Engineer: The target is a DUF721 domain-containing protein from an Armatimonadota bacterium, with this sequence: MKRIHDLLSGVFEDQDVLKAVRAQIVMKNWSQIVGDMVATHSEPDRYDRGTLWIAATGTAWAQEIRMQEELILNRLNEAADEPNLFEKIRVGVRKTRR

The starting nanobody, numbered sequentially along its chain, is: QVQLQESGGGLVQAGGSLRLSCAASGSTSSIVIMGWYRQAPGKEREQVAGIVADGPTGYADSVKGRFTISRDNDTVYLQMNSLKPEDTAVYYCAALAVIPENIHELAEYWGQGTQVTVSS

Co-folded model of the target and the binder:
């Protein structure tokens, strides 16, 4: 089993970069972590220093996801095995991406 | 399945520049990190530079300020300036990709390598 930090030990020394790598792994497994209902109506957009940006289908789902912020963050951080990797979410309505 | 194709290696005089390219194809949306490694004769393979899908970059101390990694879609570039004979090596492109349903393990892909020779 290849661990991410073993392969990158020589070039990524900044803790913010290491967090971004971990966040990318979690984000690419979005549906498995957040569950079918959330995943069907959303996608992760980007991560920046603790903030996860989420694109939702329509304003109703954007509001639903915002109301579930604590639950979603707990699931993401548990999956990452890192309790403060994701600190908050920002939810927008899907417009031009993908 | 990810395939990596390197290009841009060659012979250059010290102080010169080269630009390496690595084109990724296949399941490229699964890639988390791309980067460059190098291996000189009789030495261990070492990391040179890396780039995360969201844009952050990292460099080995020996190349900081001289090499620049960048990305354009599924192609990663390594701009090598102020080249030294010590930079002579086979340069390998590498990619780390998520494995579906497995957040603890990454798949590792390698290019064939491209020779960079810096003459004094």
């Amino acid at each position: 089993m290849k661990r991410i930090h073993d392969l990158l030990s020589g070039v990524f020394e900044d803790q913010d970069v290491l967090k971004a790598v971990r966040a990318q792994i979690v984000m690419k497994n979005w549906s498995q972590i957040v569950g079918d209902m959330v995943a069907t109506h959303s996608e992760p957009d980007r991560y920046d220093r603790g903030t996860l940006w989420i694109a939702a289908t329509g304003t109703a789902w954007a509001q639903e996801i915002r109301m579930q912020e604590e639950l979603i963050l707990n699931r993401l951080n548990e999956a990452a095995d890192e309790p403060n990797l994701f600190e908050k979410i920002r939810v927008g309505v899907r417009k031009t991406r993908r | 399945q990810v395939q990596l194709q390197e290009s841009g290696g060659g012979l250059v005089q010290a102080g010169g520049s080269l630009r390496l390219s690595c084109a990724a194809s296949g399941s490229t949306s699964s890639i988390v990190i791309m980067g460059w490694y190098r291996q000189a004769p009789g030495k261990e393979r070492e990391q040179v530079a890396g780039i995360v899908a969201d844009g952050p970059t990292g460099y080995a101390d020996s190349v900081k300020g001289r090499f620049t990694i960048s990305r354009d879609n599924d192609t990663v570039y390594l701009q090598m300036n102020s080249l030294k004979p010590e930079d002579t090596a086979v340069y390998y492109c590498a990619a780390l990709a998520v494995i579906p349903e497995n957040i603890h393990e990454l798949a590792e892909y390698w290019g064939q390598g491209t020779q960079v020779t810096v003459s004094s």

Analyst: Every structure and outcome here comes from computational prediction, and none has been confirmed by experiment.

Engineer: The first candidate combines V52R and N102Y. The binder's V52, in CDR2, rests against target F12 and V21, while N102, in CDR3, only grazes target N29. How does it fare?

Analyst: It is a far poorer predicted binder, and the complex has no reliable modelled arrangement. A long, charged arginine probably suits that hydrophobic patch badly, though the tyrosine could also be responsible.

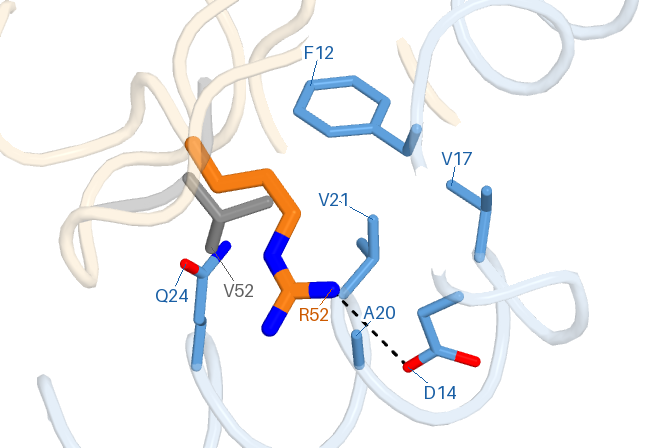
V52R beside target F12, V17 and V21, with the old side chain gray, the new one orange and target residues blue. Throughout, dashed lines are the polar contacts of just the one model drawn; a bond that most other predictions lack is treated as absent in the text.

Engineer: What about P56A? That CDR2 proline lies against target V17.

Analyst: Predicted affinity is essentially unchanged, so the parent sequence stays. Alanine still meets V17, suggesting the ring is dispensable. The binder's D54 loses its hydrogen bond and packing with target Q24 at no evident net cost.

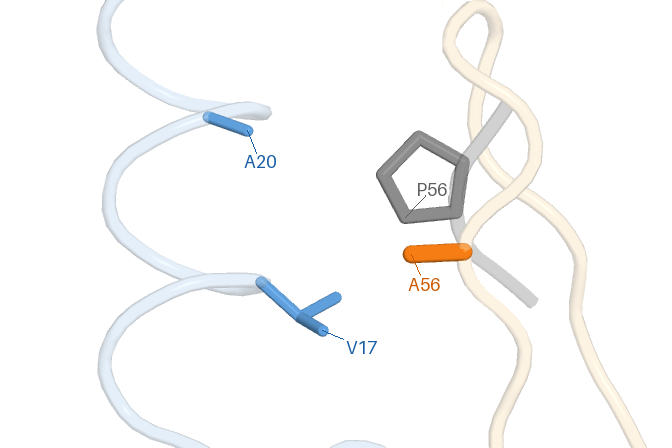
P56A with target V17 and A20.

Engineer: And I103L, in CDR3, where isoleucine contacts target N29 and A79?

Analyst: It scores level with the parent sequence and is not kept. Leucine retains both contacts and adds the target's I33. Either branched hydrophobic shape seems to serve here.

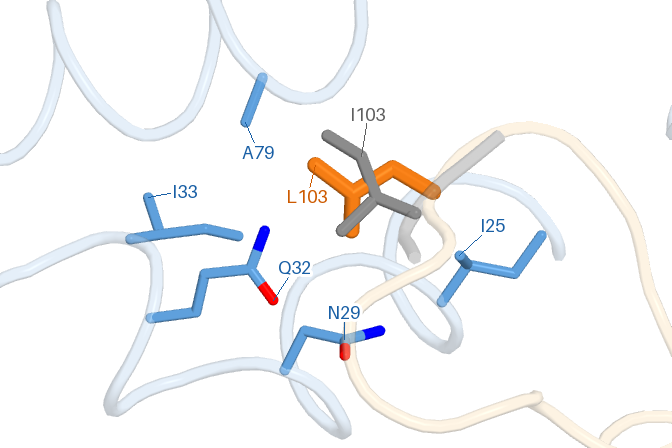
I103L with target N29, I33 and A79.

Engineer: A53Y changes a CDR2 alanine that just brushes target Q24.

Analyst: Predicted affinity decreases. The tyrosine leans on target K28 and its backbone hydrogen-bonds to Q24, while binder D54 loses its Q24 contacts. That loss was tolerated with P56A, so the ring's bulk is the likelier problem.

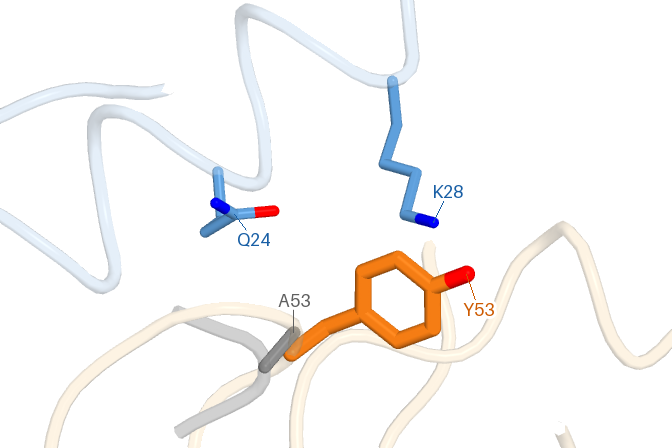
A53Y with target Q24 and K28.

Engineer: Suppose P56A comes with G58A. The proline sits on target V17, and the CDR2 glycine makes only faint contact with target V11 and F12.

Analyst: That is a better predicted binder, and it becomes the parent sequence. Binder A58 now packs against F12, A56 only skims target V17 and A20, and D54 again loosens from Q24. Since P56A alone was neutral, G58A probably supplies the gain by setting a methyl group against the aromatic ring.

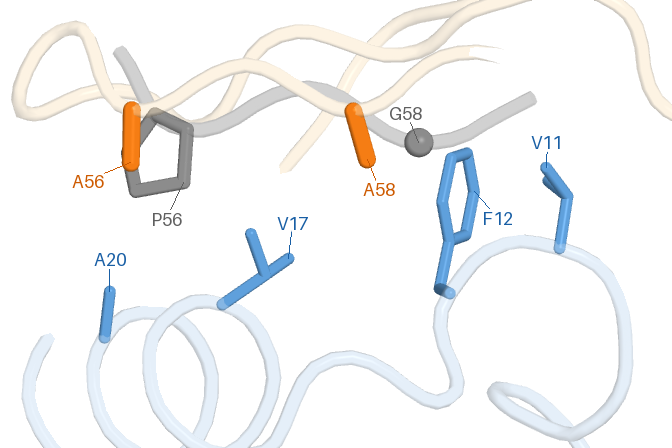
G58A and P56A with target V11, F12, V17 and A20.

Engineer: Next come D54A and N102F. The CDR2 aspartate now lightly touches target A20 and Q24, and the asparagine has no consistent partner.

Analyst: This scores far below the parent sequence, with no trustworthy pose to inspect. Both candidates with an aromatic at binder position 102 have dropped sharply, but each carried another edit, so the cause is unresolved.

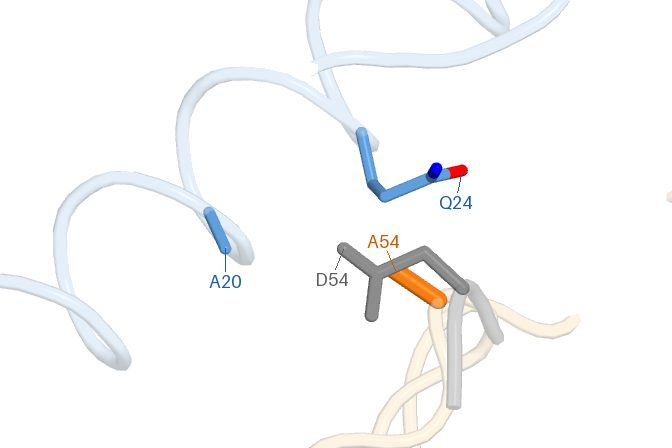
D54A with target A20 and Q24.

Engineer: How about D54G with E101G? Besides the aspartate near target A20 and Q24, this replaces a CDR3 glutamate that grazes target Q32.

Analyst: Predicted affinity increases, and both edits are carried forward. G54 stays marginally in touch with Q24, and G101 with target N29 and Q32. Such thin contacts explain little. Shedding two negative charges or freeing the loop backbones may help, but neither edit can be credited separately.

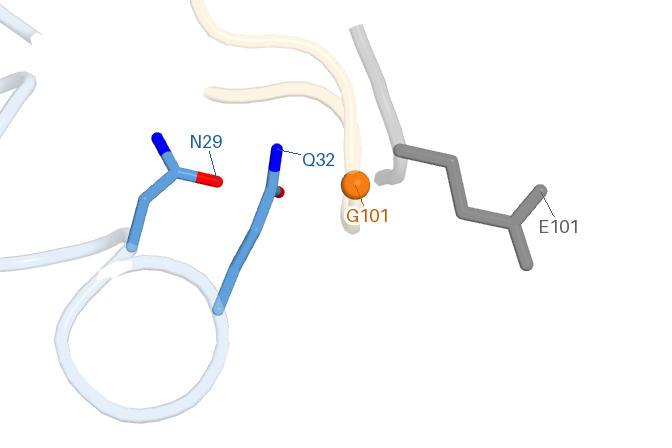
E101G with target N29 and Q32.

Engineer: M34T alters a CDR1 methionine that makes no lasting contact with the target.

Analyst: The candidate scores above the parent sequence and replaces it. Threonine has no steady contact either, but the neighbouring binder I33 gains packing against target V21. This position usually faces the nanobody core, so the edit may work by adjusting how the loop sits.

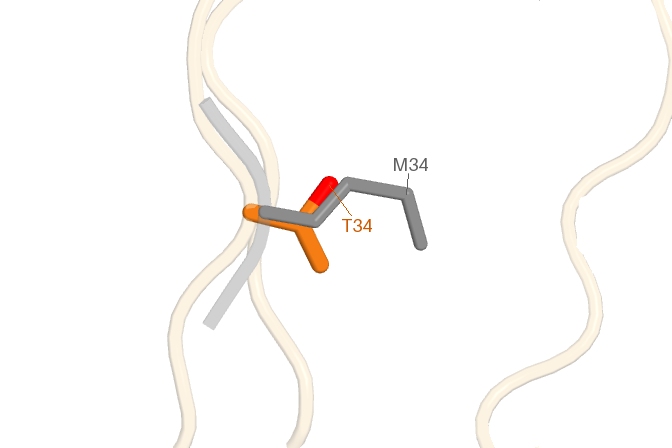
M34T, with no target residue near enough to be drawn.

Engineer: Now take I33Y and V52I. The binder's I33, in CDR1, contacts target L8 and V21, and V52 contacts target A20 and V21.

Analyst: Predicted affinity decreases sharply. Y33 keeps L8 but trades V21 for target F12, and I52 adds F12 to its contacts. The binder's framework Q47 loses a hydrogen bond to the backbone of target S9. Enlarging both side chains may overcrowd the same hydrophobic patch.

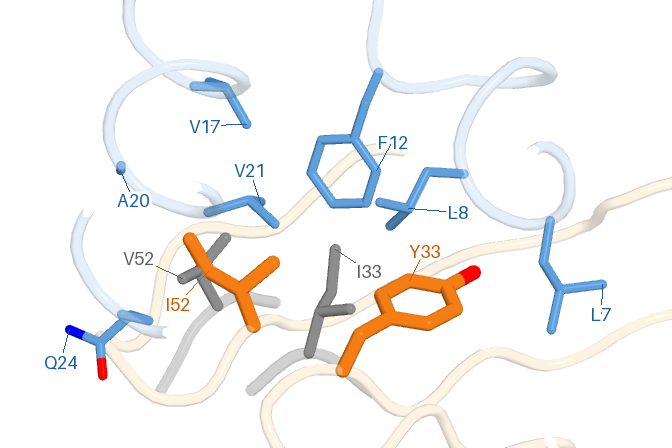
V52I and I33Y with target L8, F12, A20 and V21.

Engineer: What happens with I31L and L106G? The CDR1 isoleucine hardly reaches target K28, and the CDR3 leucine lies across target I4 and I25.

Analyst: It is a poorer predicted binder. L31 remains peripheral, while G106 and binder H104 form backbone hydrogen bonds with target K2 and I4, respectively. The leucine's packing is gone, as are binder I33's contact with target L8 and framework Y37's hold on target L7. The new bonds probably cannot replace that hydrophobic burial, although L106G is not tested alone.

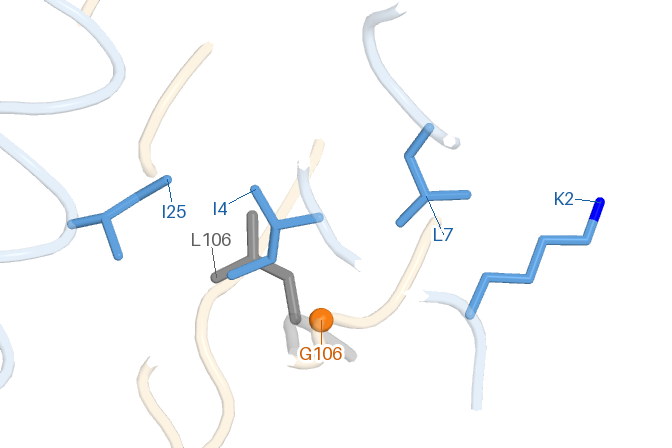
L106G with target K2, I4 and I25.

Engineer: And A58E, at the alanine resting on target F12?

Analyst: That scores below the parent sequence. Glutamate keeps F12, reaches target D14 and hydrogen-bonds to the backbone of target E13 and D14. However, it brings negative charge beside two acidic residues, which is probably unfavorable. Binder I33 also lets go of target L8, and Y37 of target L7.

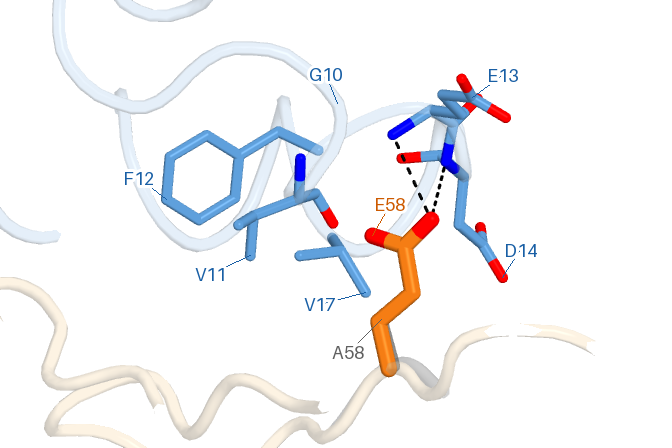
A58E with target F12, E13 and D14.

Engineer: Another candidate has I33V and T34M. The isoleucine meets target L8 and V21, and the threonine has no regular contact.

Analyst: Predicted affinity decreases. The shorter valine keeps V21 but exchanges L8 for target F12, and methionine stays off the interface. Binder V32, Y37 and Q47 each lose a contact too. Reversing the helpful M34T plausibly contributes, so the valine's share is unclear.

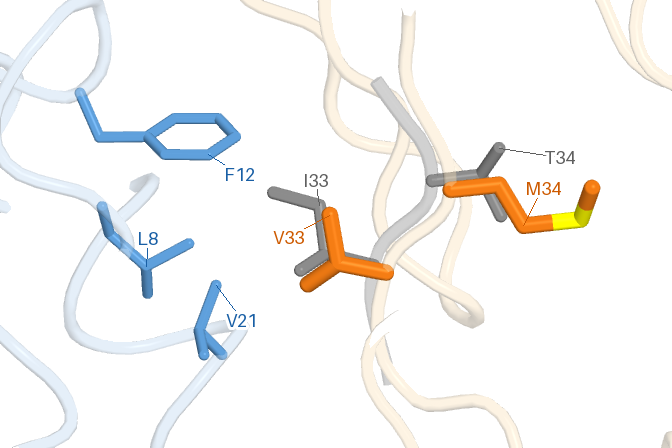
I33V and T34M with target L8, F12 and V21.

Engineer: What if I33V comes with E108D instead? The isoleucine has the same partners, and the CDR3 glutamate lies against target L7.

Analyst: This too is a poorer predicted binder. Valine again swaps L8 for F12, while aspartate leaves L7 and only brushes target K2. Both side chains may simply be too short. The repeated loss of L8 points to isoleucine fitting better, without isolating it.

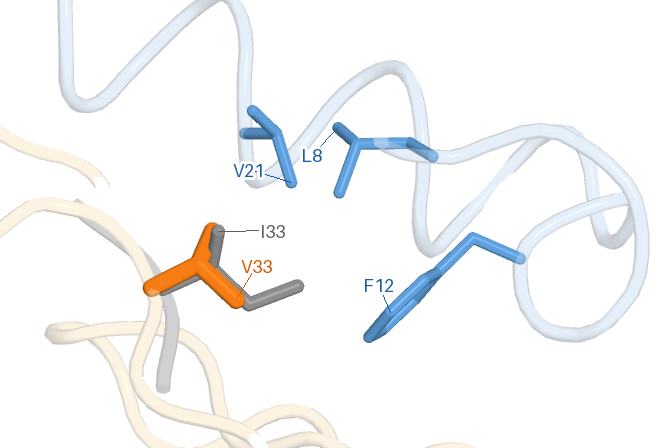
I33V with target L8, F12 and V21.

Engineer: Consider S29D with G54N. The CDR1 serine hydrogen-bonds to target K28 through its backbone, and the glycine skims target Q24.

Analyst: The pair scores below the parent sequence. D29 keeps the backbone bond but forms no salt bridge with the lysine, and N54 makes only glancing contact with target A20, Q24 and Y47. These contacts do not explain the decline, though the CDR2 turn may prefer glycine.

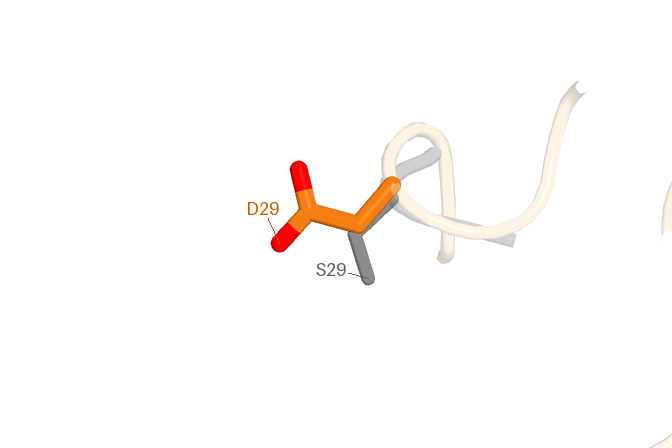
S29D, with no target residue within drawing range.

Engineer: How do S29L and A58Y do, given the serine's backbone bond to target K28 and the alanine's contact with target F12?

Analyst: Predicted affinity decreases. L29 preserves the bond, but Y58 leaves F12 for target V11 and V17, and binder Q47 loses its hydrogen bonds to the backbone of target S9 and V11. The tyrosine may be too large to sit where alanine does, though S29L could contribute.

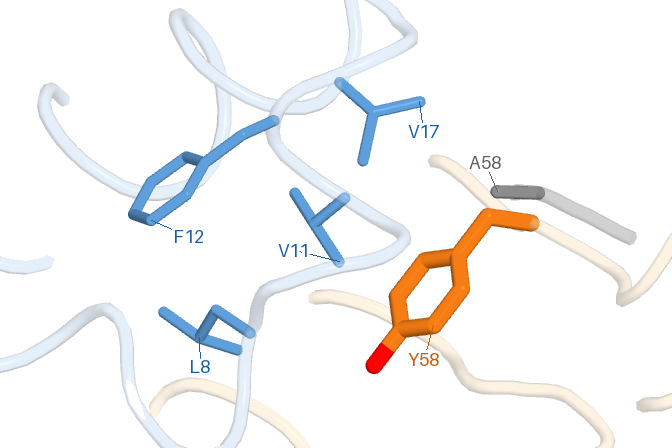
A58Y with target V11, F12 and V17.

Engineer: What of I31V with G54A? These residues only just reach target K28 and Q24, respectively.

Analyst: It is a much poorer predicted binder. V31 remains marginal and A54 packs against Q24, while the binder's V32, A53 and L96 lose contact with target I25, Q24 and L8, respectively. A methyl group might distort the CDR2 turn. Both candidates with A54 fall steeply, though each includes a second edit.

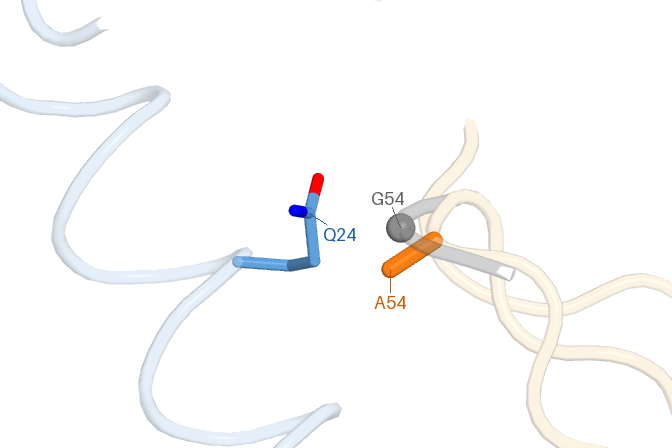
G54A with target Q24.

Engineer: Which design comes out best overall?

Analyst: The parent sequence carrying M34T, D54G, P56A, G58A and E101G. It is a far better predicted binder than the start, with a confidently modelled interface: QVQLQESGGGLVQAGGSLRLSCAASGSTSSIVITGWYRQAPGKEREQVAGIVAGGATAYADSVKGRFTISRDNDTVYLQMNSLKPEDTAVYYCAALAVIPGNIHELAEYWGQGTQVTVSS

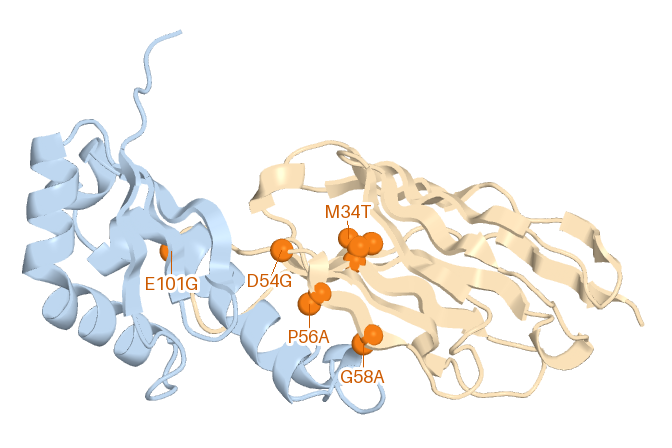
The final complex, with the target pale blue, the binder pale orange and side chains that differ from the start as orange spheres.

Engineer: So what does this target want from a binder?

Analyst: The predictions favor modestly sized aliphatic side chains over its hydrophobic helical surface. Binder V32, I33 and V52 gather around target V21, L96 covers L7 and L8, V98 meets I25 and K28, and L106 spans I4 and I25. Isoleucine or leucine serves at binder position 103, against target A79. From the framework, Y37 and W110 contact target L7, and Q47 hydrogen-bonds to the backbone of L7, S9 and V11.

They also favor a compact CDR2, with alanine at 53 against target Q24, alanine at 58 against F12 and probably glycine at 54. Threonine is preferred to methionine at 34, despite making no steady contact.

They disfavor tyrosine at binder position 53 and glutamate at 58, beside the target's acidic pair. On the weaker evidence of paired edits, avoid enlarging 33, 52 or 58, shortening 33, 106 or 108, and placing alanine at 54 or an aromatic at 102. Extra hydrogen bonds seem to offer little when the hydrophobic packing suffers.